Side-chain substitutions in a nanobody against a Blastopirellula carboxypeptidase regulatory-like domain

The site on this carboxypeptidase regulatory-like domain-containing protein from Blastopirellula poses a mixed chemical problem. Its strands expose methionine, isoleucine and leucine among polar residues, while neighbouring loops carry aspartates and a lysine. A binder has to cover the nonpolar surface without leaving nearby charges short of partners. All structures and outcomes described here are computational predictions, not measurements.

Target sequence: MLLCAAVIVGLGAGCAGRNSNYPELAEVTGAVTVNGKPVENVSIMFDPESGGHASHGLTDAAGKFRLKYTGSTHGAELGPHKVTFIYGDADGPADVLPRKYADQTSSMNAEVTQEGPNEFTFDLKGK

Starting nanobody: DVQLVESGGGVVQPGGSLRLSCVASGYTNIGPPVGWYRQAPGKEREKVAHINVVDRTKYADSAKGRFTISRDESKNTVYLQMNSLRPEDTAAYYCRALVFSDSRTYWGQGTLVTVSS

Structure prediction before any mutation:
């Protein structure tokens, strides 16, 4: 019988975080600015290029976010992601994000690694 | 094609309860911001409840304490639990989602709620 106490005493993530239904995840944080200024209420999607499960974040008043994978589980799958942005819940003005990001003709990219740190700053430039 | 389908409306007496469901199909991830709206005859459509991509919720003053929005990602469904219903809650109820894959908002066809004695 393998005791979870031995696994927990290590880095603390092994036994409690072992879910064979999830791929390997890493914590992801970051910030979003528009032309250098932090923007609250930006919804962010990290969509893994492998075709896996996307992760989402929402910027706070300082323009900072932390990704949610599903439910209460945080992080994102490892590997390259396409990163896309929408402002609020689409009730707000259409010109908060530069047009090319608002209409998805441009996107950003991020590589999520096991080693980290996975801290990304996205500056959405343009009109 | 992206579709939102509401269900759970009906006729109920004052003080009763209904649970509305909004089931999404036609895209690969449920995580978009979702809102519930209602429109009574002759009135403008109004937002009743909202859940964002990180499951934070907001409510109109008329709904606070009586309505609860929630999300079940495994069923690609957003719910509106409506308790202590009043005749003034009579309206067509719509869900609206902002979908990341095309940056567009989608509306369901609506479900009718009638609160009458």
């Amino acid at each position: 019988m393998l005791l979870c106490a031995a696994v927990i005493v290590g880095l603390g993530a092994g036994c409690a975080g072992r879910n064979s239904n999830y791929p390997e995840l890493a914590e992801v944080t970051g910030a979003v600015t528009v032309n250098g200024k932090p923007v609250e209420n930006v919804s962010i999607m990290f969509d893994p290029e492998s075709g896996g499960h996307a992760s989402h974040g929402l910027t706070d008043a300082a323009g900072k976010f932390r990704l949610k994978y599903t439910g209460s589980t945080h992080g994102a799958e490892l590997g390259p992601h396409k990163v896309t942005f929408i402002y609020g819940d689409a009730d707000g003005p259409a010109d908060v994000l530069p047009r090319k990001y608002a209409d998805q003709t441009s996107s950003m990219n991020a590589e999520v690694t096991q080693e980290g740190p996975n801290e990304f700053t996205f500056d959405l430039k343009g009109k | 094609d992206v579709q939102l389908v509401e269900s759970g409306g009906g006729v109920v007496q004052p003080g009763g309860s209904l649970r509305l469901s909004c089931v999404a199909s036609g895209y690969t991830n449920i995580g978009p911001p979702v809102g519930w709206y209602r429109q009574a005859p002759g009135k403008e459509r109004e937002k009743v409840a909202h859940i964002n991509v990180v499951d934070r919720t907001k409510y109109a003053d008329s709904a606070k304490g009586r309505f609860t929005i929630s999300r079940d990602e495994s069923k690609n469904t957003v719910y509106l639990q409506m308790n202590s219903l009043r005749p003034e809650d009579t309206a067509a109820y719509y869900c609206r989602a902002l979908v990341f894959s095309d940056s567009r908002t989608y509306w369901g066809q609506g479900t009718l709620v009638t609160v009458s004695s």

Residues are numbered sequentially along each chain, without an antibody numbering scheme. Each variant is compared with the parent sequence, meaning the best design up to that point.

Glycine in place of Asp55, in the binder's CDR2, is predicted to diminish binding. Both residues only graze target Lys68, so the direct contact hardly changes. Elsewhere, binder Arg71 comes close to the like charge of Lys68, and binder Lys47 loses its salt bridge to target Asp89, suggesting an indirect electrostatic cost.

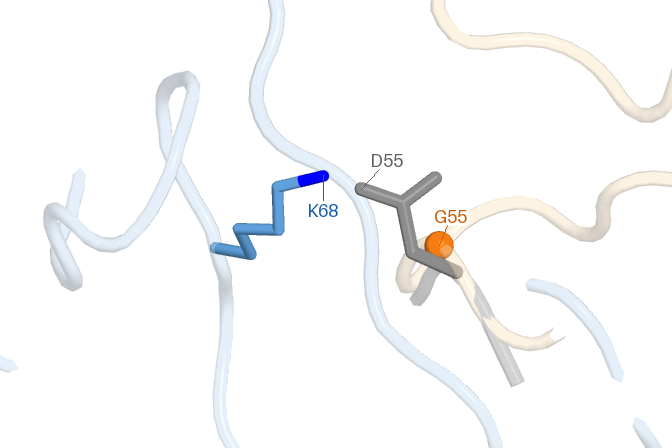
Glycine in place of binder Asp55 near target Lys68, with the old side chain gray, the new one orange and target residues blue. In every panel, a dashed line is a polar contact in that particular model; the discussion ignores those that don't recur across predictions.

A variant with glutamate in place of Val53 (CDR2) and histidine in place of Ser103 (CDR3) scores far below the parent sequence. Val53 originally rests against target Ser43, His56 and Leu58, and Ser103 hydrogen-bonds to target Gln104 and the backbone of Ala102. The variant cannot be placed reliably on the target, so its contacts are unknown and neither substitution can be singled out.

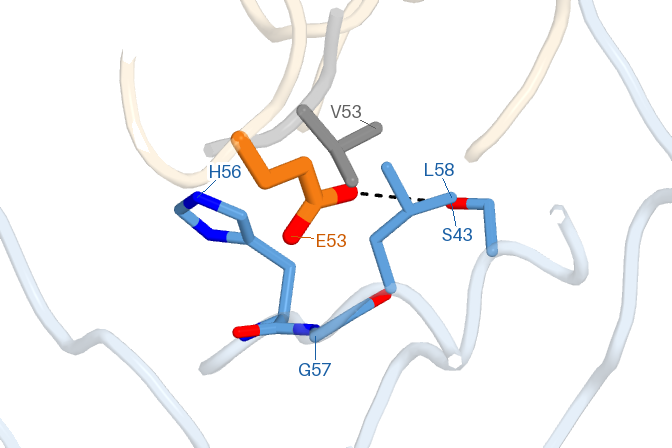
Glutamate in place of binder Val53, with target Ser43, His56, Gly57 and Leu58.

Aspartate in place of Val54 in CDR2 brings a large predicted loss. Valine lies against target Gly57 and Leu58, whereas aspartate keeps only Leu58. Binder Val53 picks up Gly57 and a backbone hydrogen bond to target Lys68, but binder Arg71 again approaches that lysine. The likely difficulty is the cost of stripping water from a carboxylate to set it against a leucine.

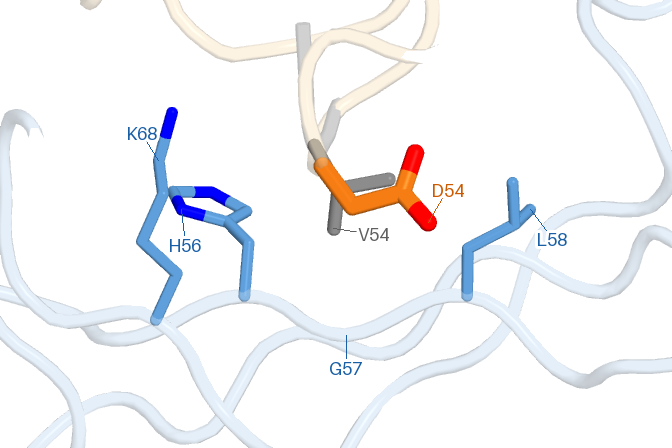
Aspartate in place of binder Val54, with target His56, Gly57, Leu58 and Lys68.

With asparagine in place of Phe100 in CDR3, the nanobody is predicted to bind much more weakly. Phenylalanine covers target Ser43, Ile44, Met45, His56 and Ile86, and its backbone hydrogen-bonds to Gln104. Asparagine holds no lasting contact, the binder shifts, and binder Leu98 also loses target Ile86. A small amide apparently cannot replace a broad ring on this largely nonpolar patch.

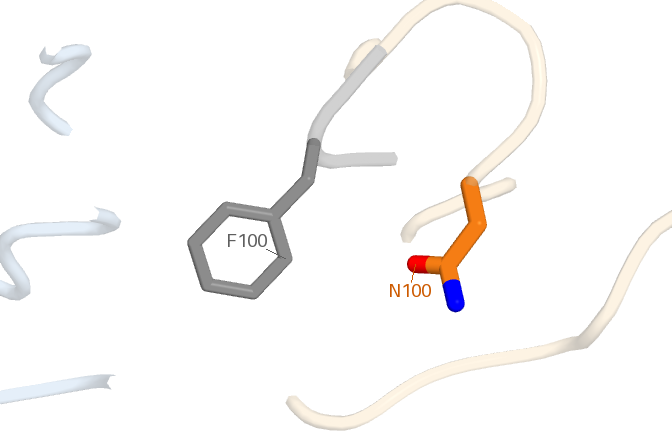
Asparagine in place of binder Phe100, with the old binder laid onto the new pose and no target residue close enough to draw.

Tryptophan in place of Asp55 together with glutamate in place of Arg56, both in CDR2, is predicted to boost binding. Where aspartate merely brushed target Lys68, the indole settles against target Thr70 and Gly71. Binder Arg56 had no consistent contact, and Glu56 only skims target Leu58. Binder Val54 gains a backbone hydrogen bond to Lys68 and Phe100 reaches target Phe85, although binder Glu73 gives up its bonds to Lys68 and Thr70, and binder His50 its bond to target Asp89. Added buried surface is a plausible explanation, but the two substitutions are not tested separately. Both enter the parent sequence.

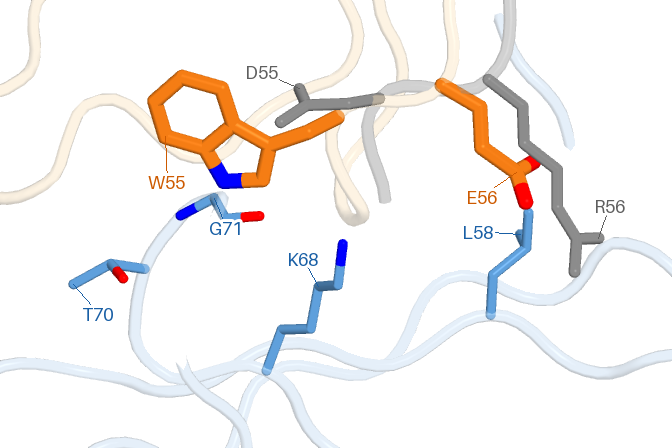
Tryptophan and glutamate in place of binder Asp55 and Arg56, with target Leu58, Lys68, Thr70 and Gly71.

Glycine in place of Ile30 in CDR1 gives a predicted gain and is carried forward. Isoleucine has no stable contact with the target, and glycine makes only a glancing one with target His56. The contacts do not account for the result, though greater backbone freedom may help the loop fit.

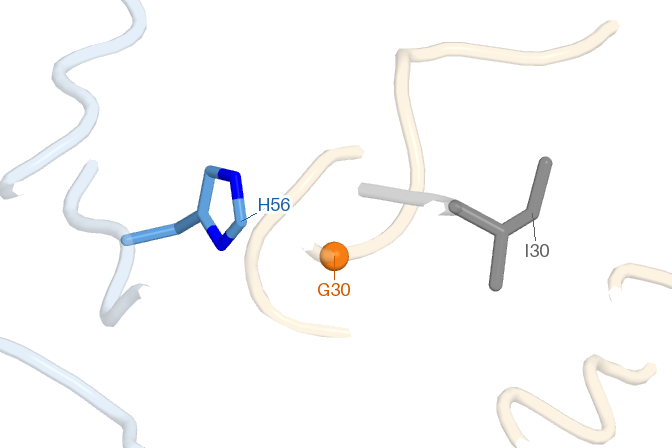
Glycine in place of binder Ile30, with target His56.

Phenylalanine in place of Asn52 in CDR2 is predicted to be strongly deleterious. The ring turns a marginal contact with target Leu58 into real packing, and binder Val54 gains target His56. However, binder Pro33, Val53 and Trp55 lose their contacts with target Asp89, Ser43 and Lys68, respectively. The added bulk seems to disturb its neighbours by more than it contributes.

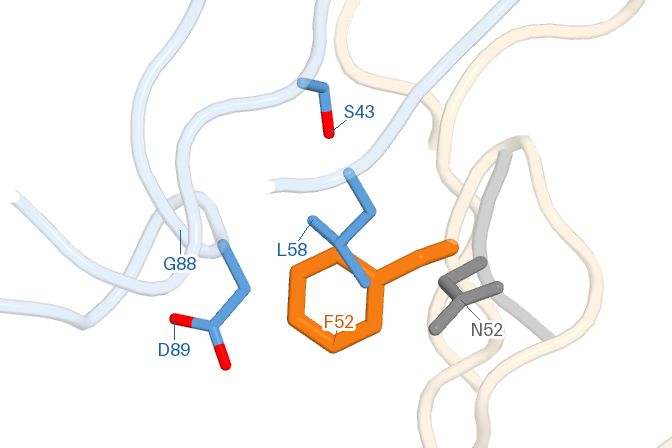
Phenylalanine in place of binder Asn52, with target Ser43, Leu58, Gly88 and Asp89.

Leucine in place of Phe100 scores far below the parent sequence. The ring by now spans target Ser43, Ile44, Met45, His56, Thr84, Phe85 and Ile86. Leucine retains only Ser43, Met45 and Ile86 and adds a backbone hydrogen bond to Gln104. The binder's framework residues Tyr37 and Lys47 also lose their bonds to target Asp91 and Asp89. Taken with the asparagine variant, this suggests that the patch needs the size and flat shape of the ring as well as its hydrophobicity.

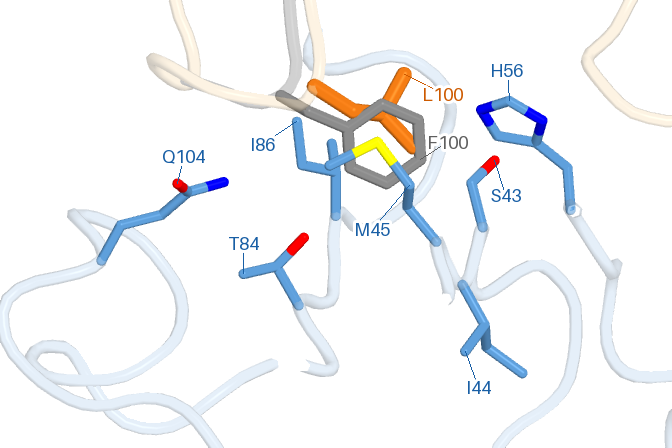
Leucine in place of binder Phe100, with target Ser43, Ile44, Met45, His56, Thr84, Ile86 and Gln104.

Combining valine in place of Asn29 (CDR1) with asparagine in place of Val53 (CDR2) is predicted to diminish binding greatly. Asn29 hydrogen-bonds to target Asp47 and the backbone of Gly52 and lies against Ala54; valine keeps none of these. Asn53 preserves the contacts with target Ser43 and His56 and adds a hydrogen bond to the Gly57 backbone. Binder Tyr37 also loses its bond to target Asp91. The missing polar contacts may matter, but the cost cannot be divided between the substitutions.

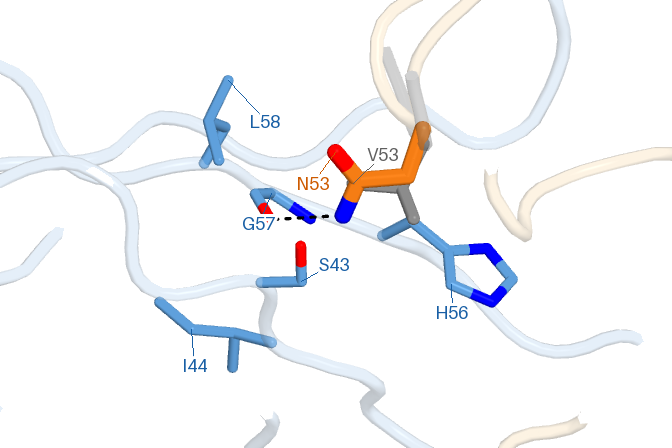
Asparagine in place of binder Val53, with target Ser43, Ile44, His56, Gly57 and Leu58.

The variant with leucine in place of Pro33 in CDR1 is predicted to bind more weakly. Both side chains sit against target Ile86 and Asp89, so the contacts offer no explanation. Proline restricts backbone rotation and may hold the loop in a useful shape.

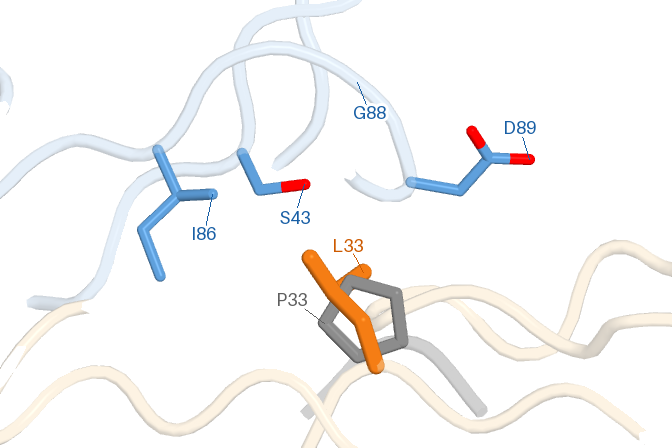
Leucine in place of binder Pro33, with target Ser43, Ile86, Gly88 and Asp89.

A large predicted loss follows from tyrosine in place of Arg96 at the base of CDR3. Arginine lies against target Ala90 and forms a salt bridge with Asp91. Tyrosine instead contacts and hydrogen-bonds to Asp89, while binder Asn29 loses its hold on target Asp47 and Ala54. A neutral hydroxyl is probably a poor replacement for a positive charge beside this acidic loop.

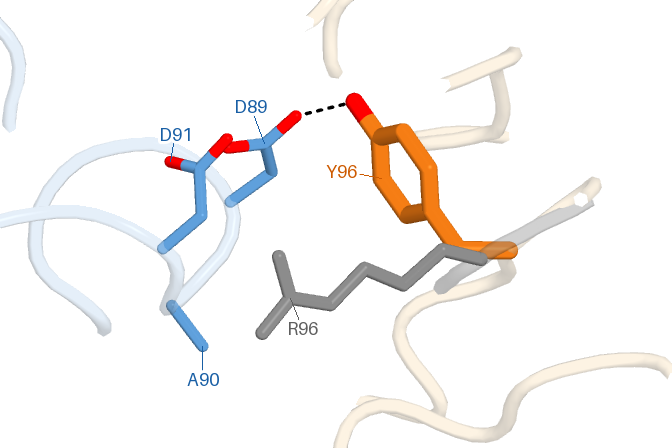
Tyrosine in place of binder Arg96, with target Asp89, Ala90 and Asp91.

Serine in place of Asn29 together with tryptophan in place of Ser103 is predicted to weaken binding sharply. Serine lacks the amide's hydrogen bonds and only brushes target His56. Tryptophan trades the hydrogen bonds to target Ala102 and Gln104 for packing against Met45, Thr84, Ile86 and Gln104. The binder shifts, and its Lys47 loses the salt bridge to target Asp89. Either substitution could be responsible, and the new packing evidently does not compensate.

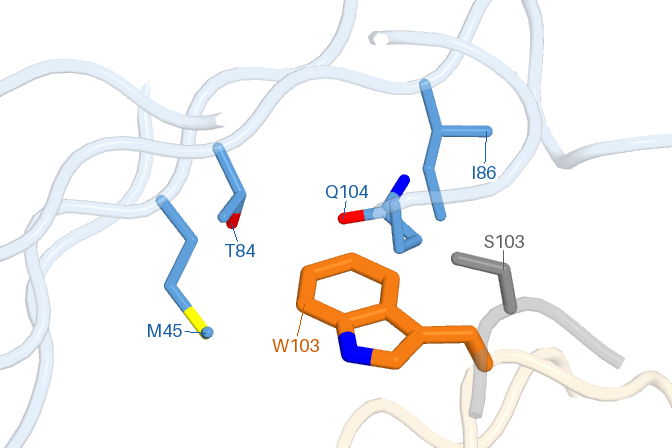
Tryptophan in place of binder Ser103, with the old binder laid onto the new pose and target Met45, Thr84, Ile86 and Gln104 drawn.

Alanine in place of Val99 in CDR3 is predicted to be neutral, and the parent sequence keeps valine. Each is at most in marginal contact with target Ile86, so trimming the side chain presumably removes little from the interface.

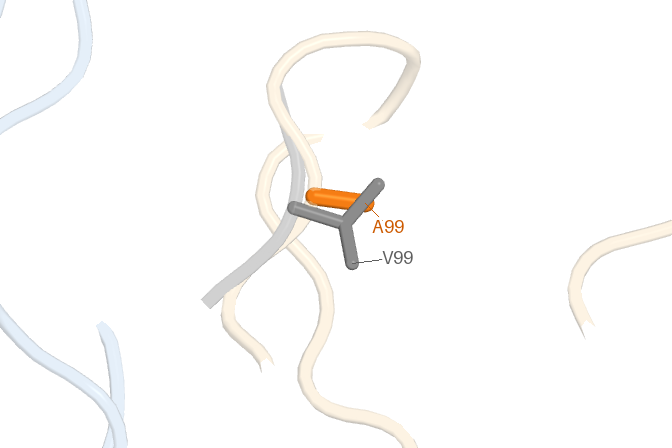
Alanine in place of binder Val99, with no target residue close enough to draw.

Leucine in place of Asn29, with no other substitution, scores below the parent sequence. The hydrogen bonds to target Asp47 and Gly52 and the packing against Ala54 disappear, and leucine finds no steady partner. Binder Pro33 and Phe100 also lose target Ile86 and Phe85, respectively. Since leucine resembles asparagine in size, the amide's hydrogen bonding is probably what counts, in keeping with the valine and serine variants.

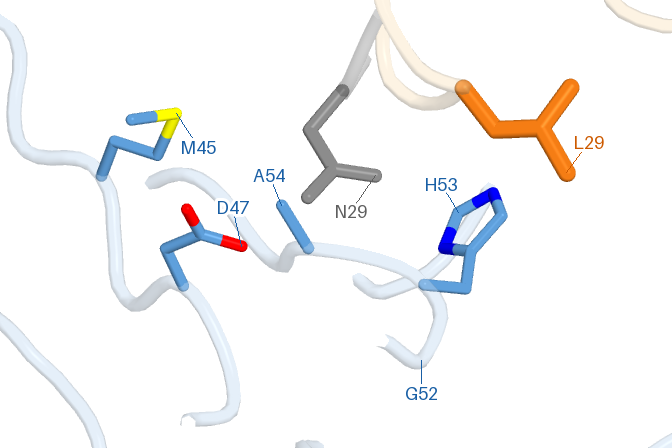
Leucine in place of binder Asn29, with target Met45, Asp47, Gly52, His53 and Ala54.

Asparagine in place of Gly31 in CDR1 is predicted to be beneficial and joins the parent sequence. Glycine scarcely reaches target His56, whereas asparagine packs against it and hydrogen-bonds to it through the binder's backbone. A side chain here appears to fill unused space and steady the loop against the histidine.

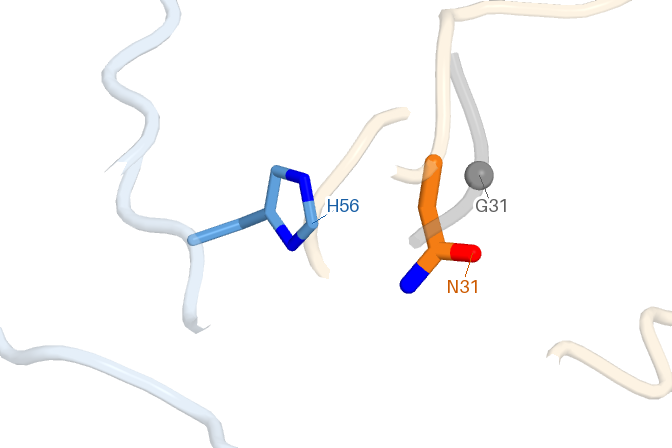
Asparagine in place of binder Gly31, with target His56.

Lysine in place of the new Asn31 leaves predicted binding essentially unchanged, and asparagine stays. Lysine preserves both interactions with target His56 and adds a hydrogen bond to target His53, while binder Glu73 gains one to the backbone of target Gly71. The extra bonds bring no evident benefit, suggesting that the shared His56 contact is what this position supplies.

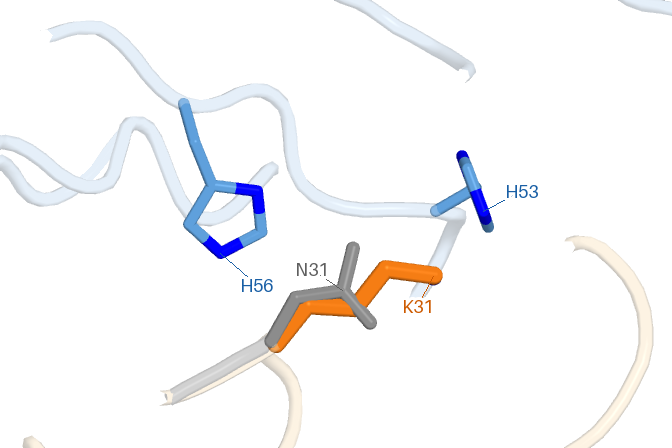
Lysine in place of binder Asn31, with target His53 and His56.

The best design carries glycine in place of Ile30, asparagine in place of Gly31, tryptophan in place of Asp55 and glutamate in place of Arg56. It is predicted to bind much more tightly than the starting nanobody, and its interface is modelled with confidence.

Final nanobody: DVQLVESGGGVVQPGGSLRLSCVASGYTNGNPPVGWYRQAPGKEREKVAHINVVWETKYADSAKGRFTISRDESKNTVYLQMNSLRPEDTAAYYCRALVFSDSRTYWGQGTLVTVSS

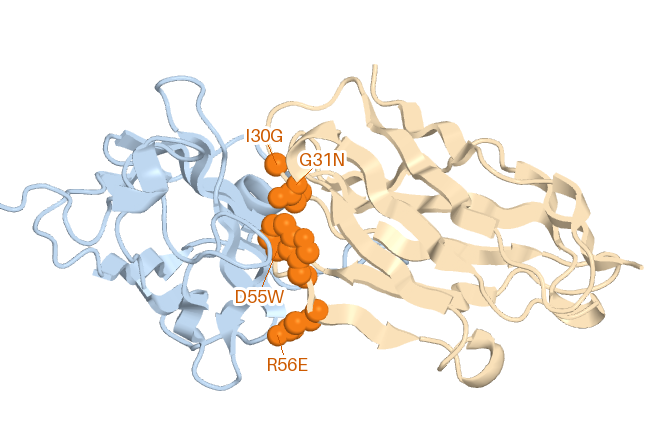
The final complex, with the target pale blue, the binder pale orange and side chains that differ from the start as orange spheres.

For this target, the predictions favor a broad aromatic ring at binder position 100, over the strand patch around target Met45 and Ile86, and a positive charge at binder position 96, facing target Asp91. Binder Tyr37, Lys47, His50 and Leu98 also engage that acidic loop, although they are not varied here. In CDR1 the preference is for asparagine at 29 to hydrogen-bond to target Asp47 and Gly52, glycine at 30, asparagine or lysine at 31 against target His56, and proline at 33. In CDR2 it is for valine at 54 against target Leu58, and for Trp55, paired with Glu56, beside target Lys68, Thr70 and Gly71. Binder Val53 and Ser103 are reasonable to keep, though the evidence comes only from double substitutions, and position 99 tolerates alanine. The predictions disfavor a smaller side chain at 100, loss of the charge at 96 or the amide at 29, a bulky ring at 52, a carboxylate at 54 and glycine at 55.